Fitting an antibody to a general stress protein

A surface that mixes charged and nonpolar side chains poses a double problem: a binder must cover the oily groups without cutting the charges off from water or a partner. The general stress protein from Burkholderiales presented such a surface to an antibody Fv.

Target sequence: MNKTVTDSTEARSTLWDLIKDIRFAMFTTRHDNGHLHSRPMTTQNSKLDEDQNLWFFMSRKGDPVADFEAEPNVNVSYADTGADSYVSVSGTAAVVDDLAKKQQLWSKMAEAWFPGGVTDPDLALVRVKITHANYWDVKESKVVQLFKMAKAAITGQPPTDLGEHGEIRMN

Starting Fv: VH: QVQLQESGPGLVKPSQTLSLTCTVSAYSITGGDDWNWIRQHPGKGLEWIGYIDFFGITLYNPSLKSRVTISRDTSKNQFSLKLSSVTAADTAVYYCARSAFRGPFDSWGQGTTLTVSS VL: DIQMTQSPSSLSASVGDRVTITCRASQNVDDYVAWYQQKPGKVPKPLIYSASKLQSGVPSRFSGSGSGTDFTLTISSLQPEDVATYFCHQSDKTYDTFGAGTKLELK

Here is the predicted structure of the unmutated complex.
Amino acid sequence: MNKTVTDSTEARSTLWDLIKDIRFAMFTTRHDNGHLHSRPMTTQNSKLDEDQNLWFFMSRKGDPVADFEAEPNVNVSYADTGADSYVSVSGTAAVVDDLAKKQQLWSKMAEAWFPGGVTDPDLALVRVKITHANYWDVKESKVVQLFKMAKAAITGQPPTDLGEHGEIRMN
Amino acid sequence: QVQLQESGPGLVKPSQTLSLTCTVSAYSITGGDDWNWIRQHPGKGLEWIGYIDFFGITLYNPSLKSRVTISRDTSKNQFSLKLSSVTAADTAVYYCARSAFRGPFDSWGQGTTLTVSS
Amino acid sequence: DIQMTQSPSSLSASVGDRVTITCRASQNVDDYVAWYQQKPGKVPKPLIYSASKLQSGVPSRFSGSGSGTDFTLTISSLQPEDVATYFCHQSDKTYDTFGAGTKLELK
């Protein structure tokens, strides 16, 4: 069992390499009945930038938007069962009203699901600001905490690494 | 191992509609991935026509979009291409192929030659 | 629409030579580039995916590199069975597009 400390660039690159090819993440919100609800969502990022946001397109009228507008804490979970690799991302979700960002993130996936384009009134651009991320690499028996965004934001200090990292052999 | 096989008429007259079917075996077209049509003109490169995904959502090459329909019959595990108003420029070998999300075309049919001739 | 500009269009090389084929995307496609080999009369076969990852069953003399807009396929030591046409392909930001191909021949 090892604990690895990495710089913020390495942690972002590692997280992105783990999730970039996973079509669906389970996006979990707290619903008004007190239960957690999850549904599949596709990550729209082309890379994970220094702002450490995950981006999504979804229906503005859907339950996920209503849920996180009331309770912004969300989880986005990724699984690659072929590689036995799993990622948990915690963060805060918000709708972002930014046409230029919609255009920047627009892809063949977005075109297929939203044929009305970037100006579709039902299209919501959703940002998840990452506060925590962990991954499990079952084949390597590793569990790594990639970073804690909230720690840097609370202290006002720029992150010198994205958090504490550890490797745990899983049996 | 997934297998794909194209079928269709081979010869079509100008202005008619080309109709091709891809039969998929050893993998369900509703089980995942994207189900693509790709063509190769004589002595030239490859052109992606479009796909239908495992939910039934379609995406088409903009240059062909006004003439293309891709559909599926999940009970037969088949997906199909219709290309309307064909001309001699549509003469090509037509392939069906599977792709993963953001991945390569990892399985191809053997191809079927379509000739548009009056 | 993303253009994939592939060069050279044709290439002659001897057995044992190092061969390099390049592909340039008209805009950033991250690493969602694949390379295919098509032998005469055959269907295209994937060699490389994600710009640099070797497809299962492909000989280790094939390698890929690059990210963003500039991509390279390398054959470290050309073999007679490598005579084929090679295509690059992008599968990320826009509709799928292919390079025009590179015909590789033996000297």

Binder residues are marked HC (heavy chain) or LC (light chain) and numbered sequentially along each chain; unmarked residues belong to the target. Structures and binding changes alike were computed for each variant, not measured. Each design was made from the best so far, called the baseline.

The first design combined HC T58L and HC R102D. The threonine had grazed A112, and the arginine had hydrogen-bonded to the backbone of K20 and N45. For this binder, the pair was predicted to hinder binding severely. No reliable complex emerged. Aspartate may have been too short, and unable to donate the same hydrogen bonds, although neither mutation was tested alone.

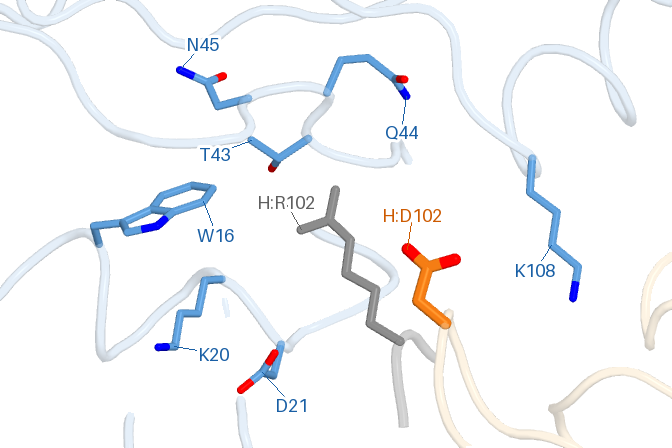
HC R102D near K20 and N45, with the old side chain gray, the new one orange and target residues blue. Throughout, dashed lines are the polar contacts of just the one model drawn; the text goes by what most predictions agree on, which may be fewer bonds.

HC R102Y came next, with LC S91Q and LC K93N. The arginine had bonded to K20 and N45, the serine had brushed K108, and the LC lysine had formed a backbone-to-backbone hydrogen bond with K108. The predicted consequence was greatly weakened binding. The antibody could not be placed with confidence, leaving the cause unresolved.

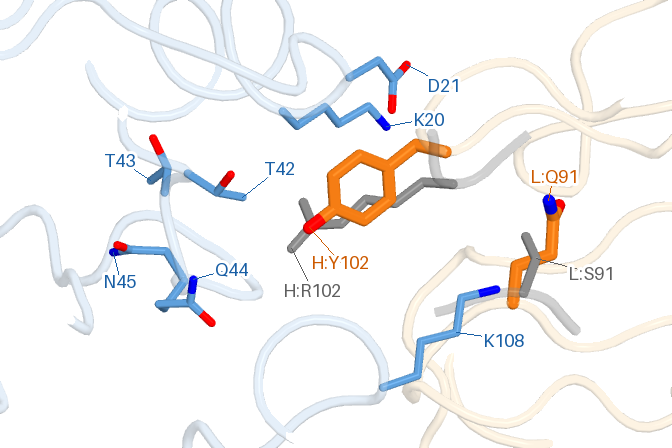
HC R102Y and LC S91Q laid onto the earlier pose, near K20, N45 and K108.

HC L59I altered a leucine lying against K108, E111 and A112, and LC D30H an aspartate just reaching S46. Binding after these mutations appeared unchanged in the prediction, so the baseline stayed. The isoleucine retained K108 and A112, the histidine rested on S46, and LC Y95 hydrogen-bonded to E111. Lost packing by HC F55 and HC I57 may have offset the gains.

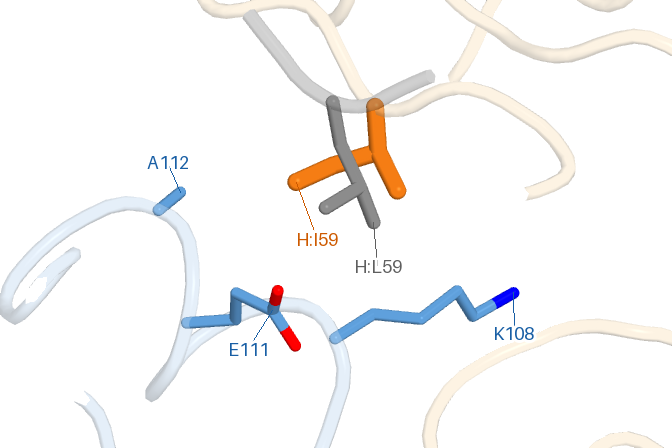
HC L59I beside K108, E111 and A112.

HC R102H replaced the arginine bonded to K20 and N45, and LC Y95H a tyrosine skimming K108. Following these mutations, predicted binding was essentially unaltered, and neither was kept. HC H102 still bonded to the K20 backbone, and LC H95 remained peripheral. Histidine could apparently supply enough of the arginine's hydrogen bonding.

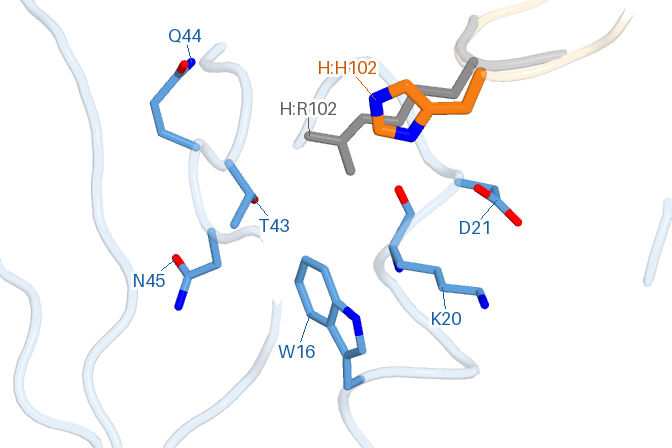
HC R102H near K20, D21 and N45.

HC F101R was paired with LC T94W. The phenylalanine had nestled against D21, I22, R23 and T42, whereas the threonine had scarcely met K108. The pair greatly hindered modelled binding. No dependable pose remained; a positive charge beside R23 or the bulk of tryptophan could have been responsible.

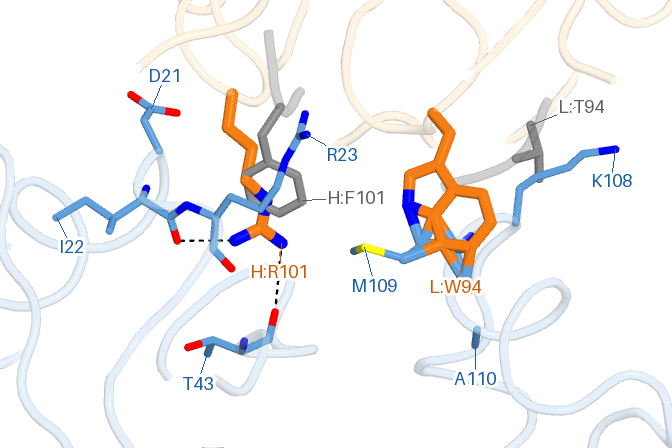
HC F101R and LC T94W with D21, R23 and K108.

HC F54K, HC F55V and HC L59W all changed CDR-H2. The first ring had covered R23 and F24, the second F24 and W113, and the leucine K108, E111 and A112. The computed consequence was far weaker binding, with no credible pose. Removing both rings from F24 may have cost nonpolar contact, or tryptophan may have crowded its neighbours.

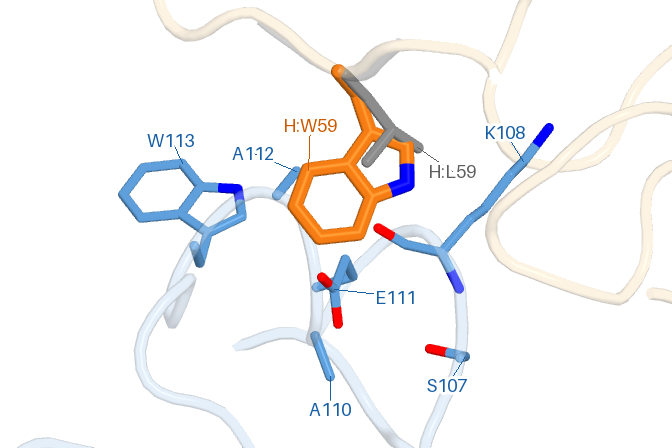
HC L59W laid onto the earlier pose, near K108, E111 and A112.

Another design joined HC L59W, at the leucine against K108, E111 and A112, with HC R102Y, at the backbone-binding arginine. Binding afterward was predicted to be sharply reduced, and placement was again uncertain. Both large aromatic replacements were suspects, but neither had been isolated.

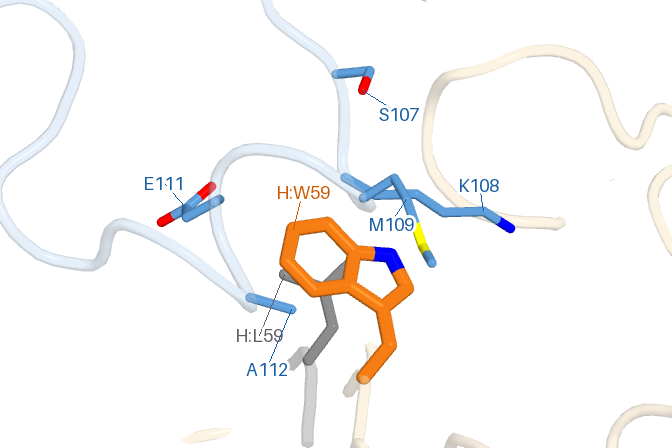
HC L59W among K108, M109, E111 and A112.

LC D30Y and LC D92H replaced two aspartates, the first in marginal contact with S46, the second with S107 and K108. Following these mutations, predicted binding was enhanced, and this design became the baseline. The tyrosine lay against S46 and K47, and the histidine hydrogen-bonded to S46. LC Y32 also engaged S46 and HC R102 reached W16, although HC L59 left A112. Together, the larger rings probably filled a loosely fitted edge.

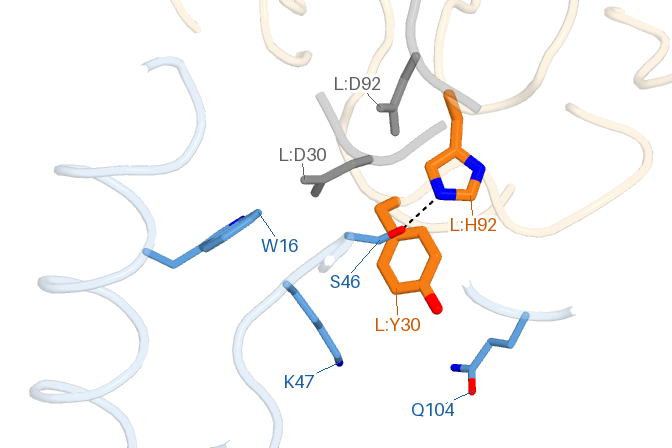
LC D30Y and LC D92H near S46, K47 and Q104.

HC D34S and LC D31T replaced aspartates salt-bridged to R23 and K20, respectively, while HC F101V replaced the ring contacting D21, I22, R23, T42 and now M109. For this binder, the combination was expected to impair binding badly. No trustworthy complex was found, plausibly because charge pairing and packing were lost together.

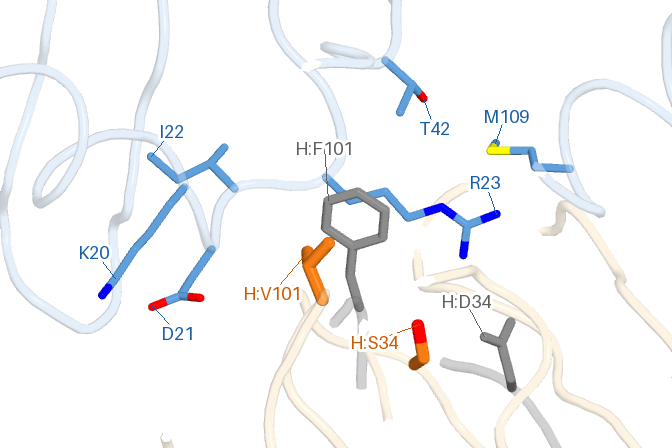
HC F101V and HC D34S near D21, R23 and T42.

HC F101V, at that same ring, was then combined with LC T94I, at the threonine grazing K108. The modelled consequence was much weaker binding, without a convincing pose. Since both aspartates were retained this time, suspicion fell on valine's short reach, although the isoleucine could have contributed.

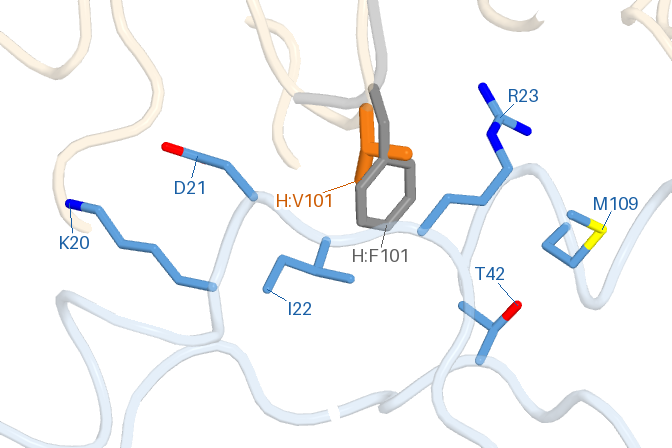
HC F101V beside I22, R23, T42 and M109.

HC F54P replaced the ring over R23 and F24, and LC S50D a serine at the fringe of K20. Binding after these mutations was predicted to improve, and both were carried forward. Proline kept contact with R23, which gained a hydrogen bond from the HC G32 backbone, and the aspartate formed a salt bridge with K20. These gains apparently outweighed the like charge of nearby D21 and the loss of HC R102 contacts with W16 and K20.

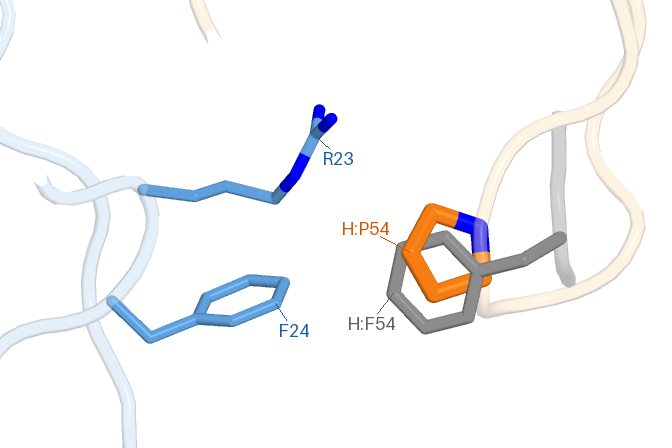
HC F54P beside R23 and F24.

HC F101L altered the CDR-H3 ring against D21, I22, R23 and T42, and LC Y30K the CDR-L1 tyrosine on S46 and K47. Following these mutations, predicted binding was greatly reduced. No reliable pose emerged. Leucine may have lacked the necessary flat surface, or the new lysine may have repelled K47.

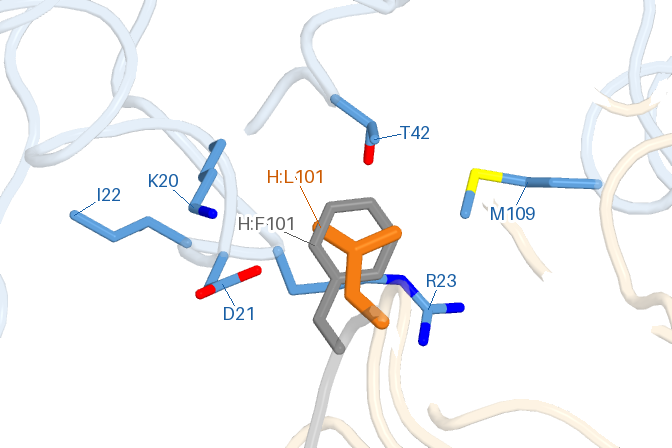
HC F101L near D21, I22, R23 and T42.

HC P54Q, LC Y32E and LC H92N followed. The proline had touched R23, the tyrosine had covered K20 and S46 and bonded to the S46 backbone, and the histidine had bonded to S46. For this binder, the trio strongly hindered computed binding. Asparagine preserved the hydrogen bond, but glutamine only brushed F24 and glutamate only S46, suggesting that flexible polar groups could not replace the packing.

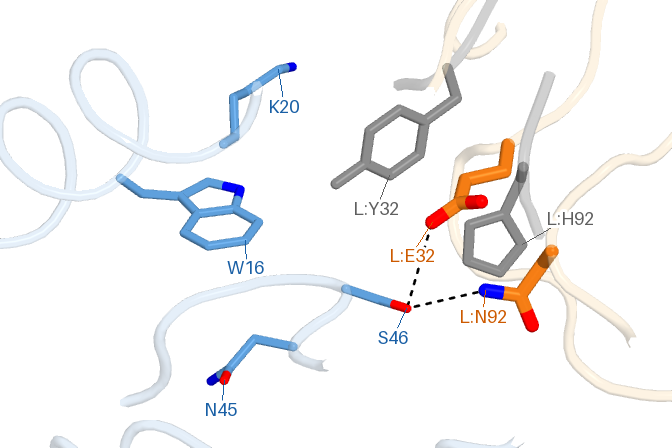
LC Y32E and LC H92N near K20, N45 and S46.

HC F101K and LC Y32K exchanged two rings for lysines. The first had rested on D21, I22, R23 and T42, the second on K20 and S46. The predicted consequence was far weaker binding, and the placement was uncertain. Lost aromatic surface and added positive charge near K20 and R23 were both plausible causes.

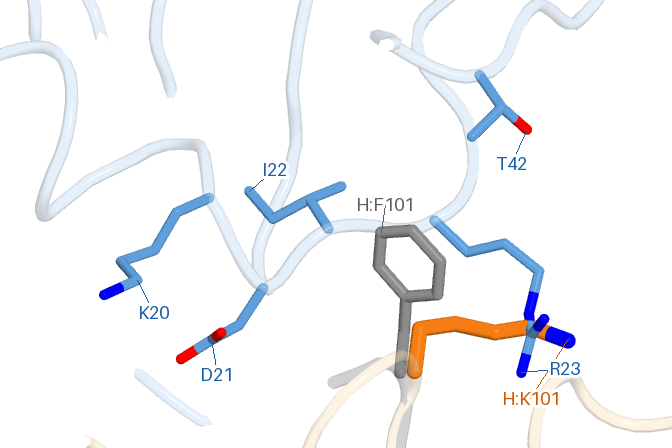
HC F101K laid onto the earlier pose, near K20, D21 and R23.

HC L59A, LC K93G and LC Y95Q all concerned K108. The leucine and tyrosine had leaned on it, while the LC lysine had paired backbones with it, touched S107 and bonded to the backbone of Q44 and L105. Binding after these mutations was predicted to improve, giving a new baseline. The pose shifted, and the glycine backbone bonded to those of both W106 and K108. Alanine still met K108, now joined by HC W48 and HC Y51, while glutamine only skimmed it and HC F101 left D21 and I22. The smaller side chains together may have let the antibody settle closer around K108.

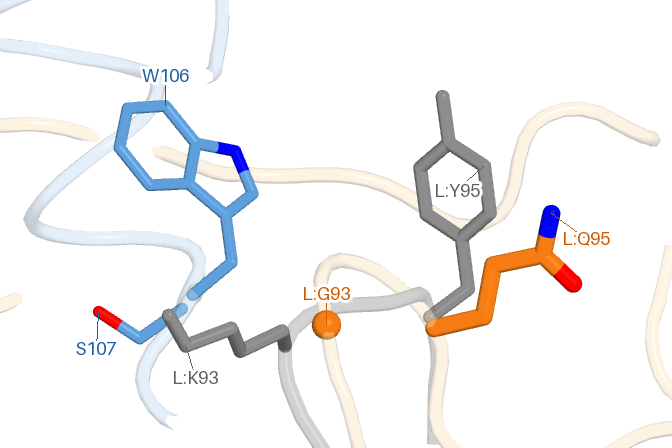
LC K93G and LC Y95Q near W106 and S107, with the old binder laid onto the new pose.

HC D34G was combined with LC Y30F and LC Y32T. The aspartate had paired with R23, LC Y30 had rested on Q104, and LC Y32 had covered S46 and bonded to the Q104 backbone. Following these mutations, modelled binding was sharply reduced. Phenylalanine lay against Q103 and Q104, but neither glycine nor threonine held a consistent contact. Losing the salt bridge, the LC Y32 ring, or both was the likely cause.

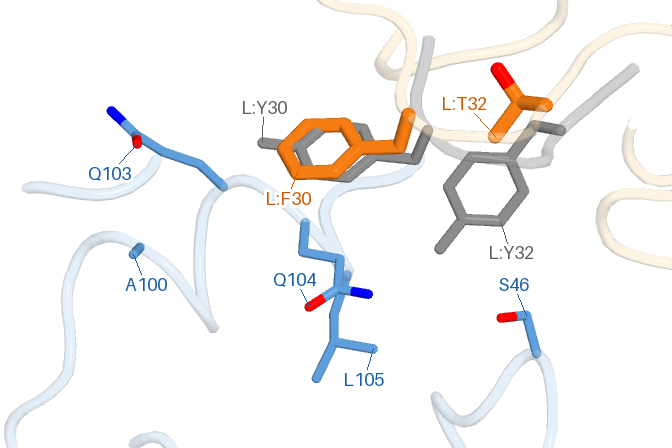
LC Y30F and LC Y32T near S46, Q103 and Q104.

The best design therefore carried HC F54P and HC L59A with LC D30Y, LC S50D, LC D92H, LC K93G and LC Y95Q. It was predicted to bind far better than the starting Fv, through a confidently modelled interface.

Final Fv: VH: QVQLQESGPGLVKPSQTLSLTCTVSAYSITGGDDWNWIRQHPGKGLEWIGYIDPFGITAYNPSLKSRVTISRDTSKNQFSLKLSSVTAADTAVYYCARSAFRGPFDSWGQGTTLTVSS VL: DIQMTQSPSSLSASVGDRVTITCRASQNVYDYVAWYQQKPGKVPKPLIYDASKLQSGVPSRFSGSGSGTDFTLTISSLQPEDVATYFCHQSHGTQDTFGAGTKLELK

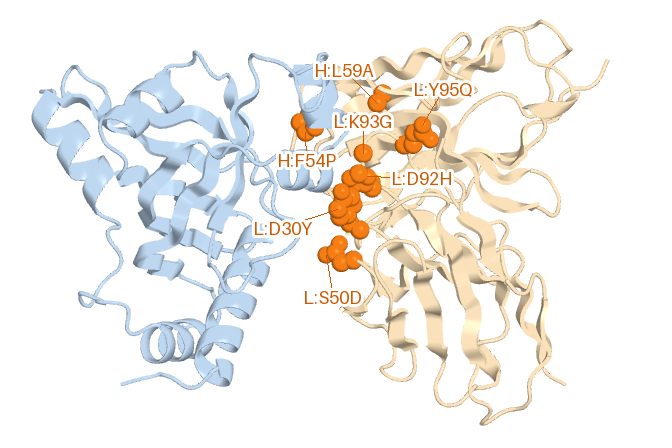
The final complex, with the target pale blue, the binder pale orange and side chains that differ from the start as orange spheres.

The predictions favored acidic partners for the target's basic residues, with HC D34 on R23 and LC D96 on K108. They also favored nonpolar cover: HC F101 among R23, T42 and M109, HC F55 and HC I57 on W113, and a compact proline at HC 54. Along the edge formed by S46 and Q104, the preferred side chains were rings able to pack or hydrogen-bond, namely LC Y30, LC Y32 and LC H92, with HC R102 donating hydrogen bonds to nearby target backbone. Small residues at HC 59 and LC 93 suited the region around K108. Because mutations always came in groups, individual blame remained an inference, but the predictions argued against replacing HC F101, HC D34 or LC Y32, and against tryptophan at HC 59 or aspartate or tyrosine at HC 102.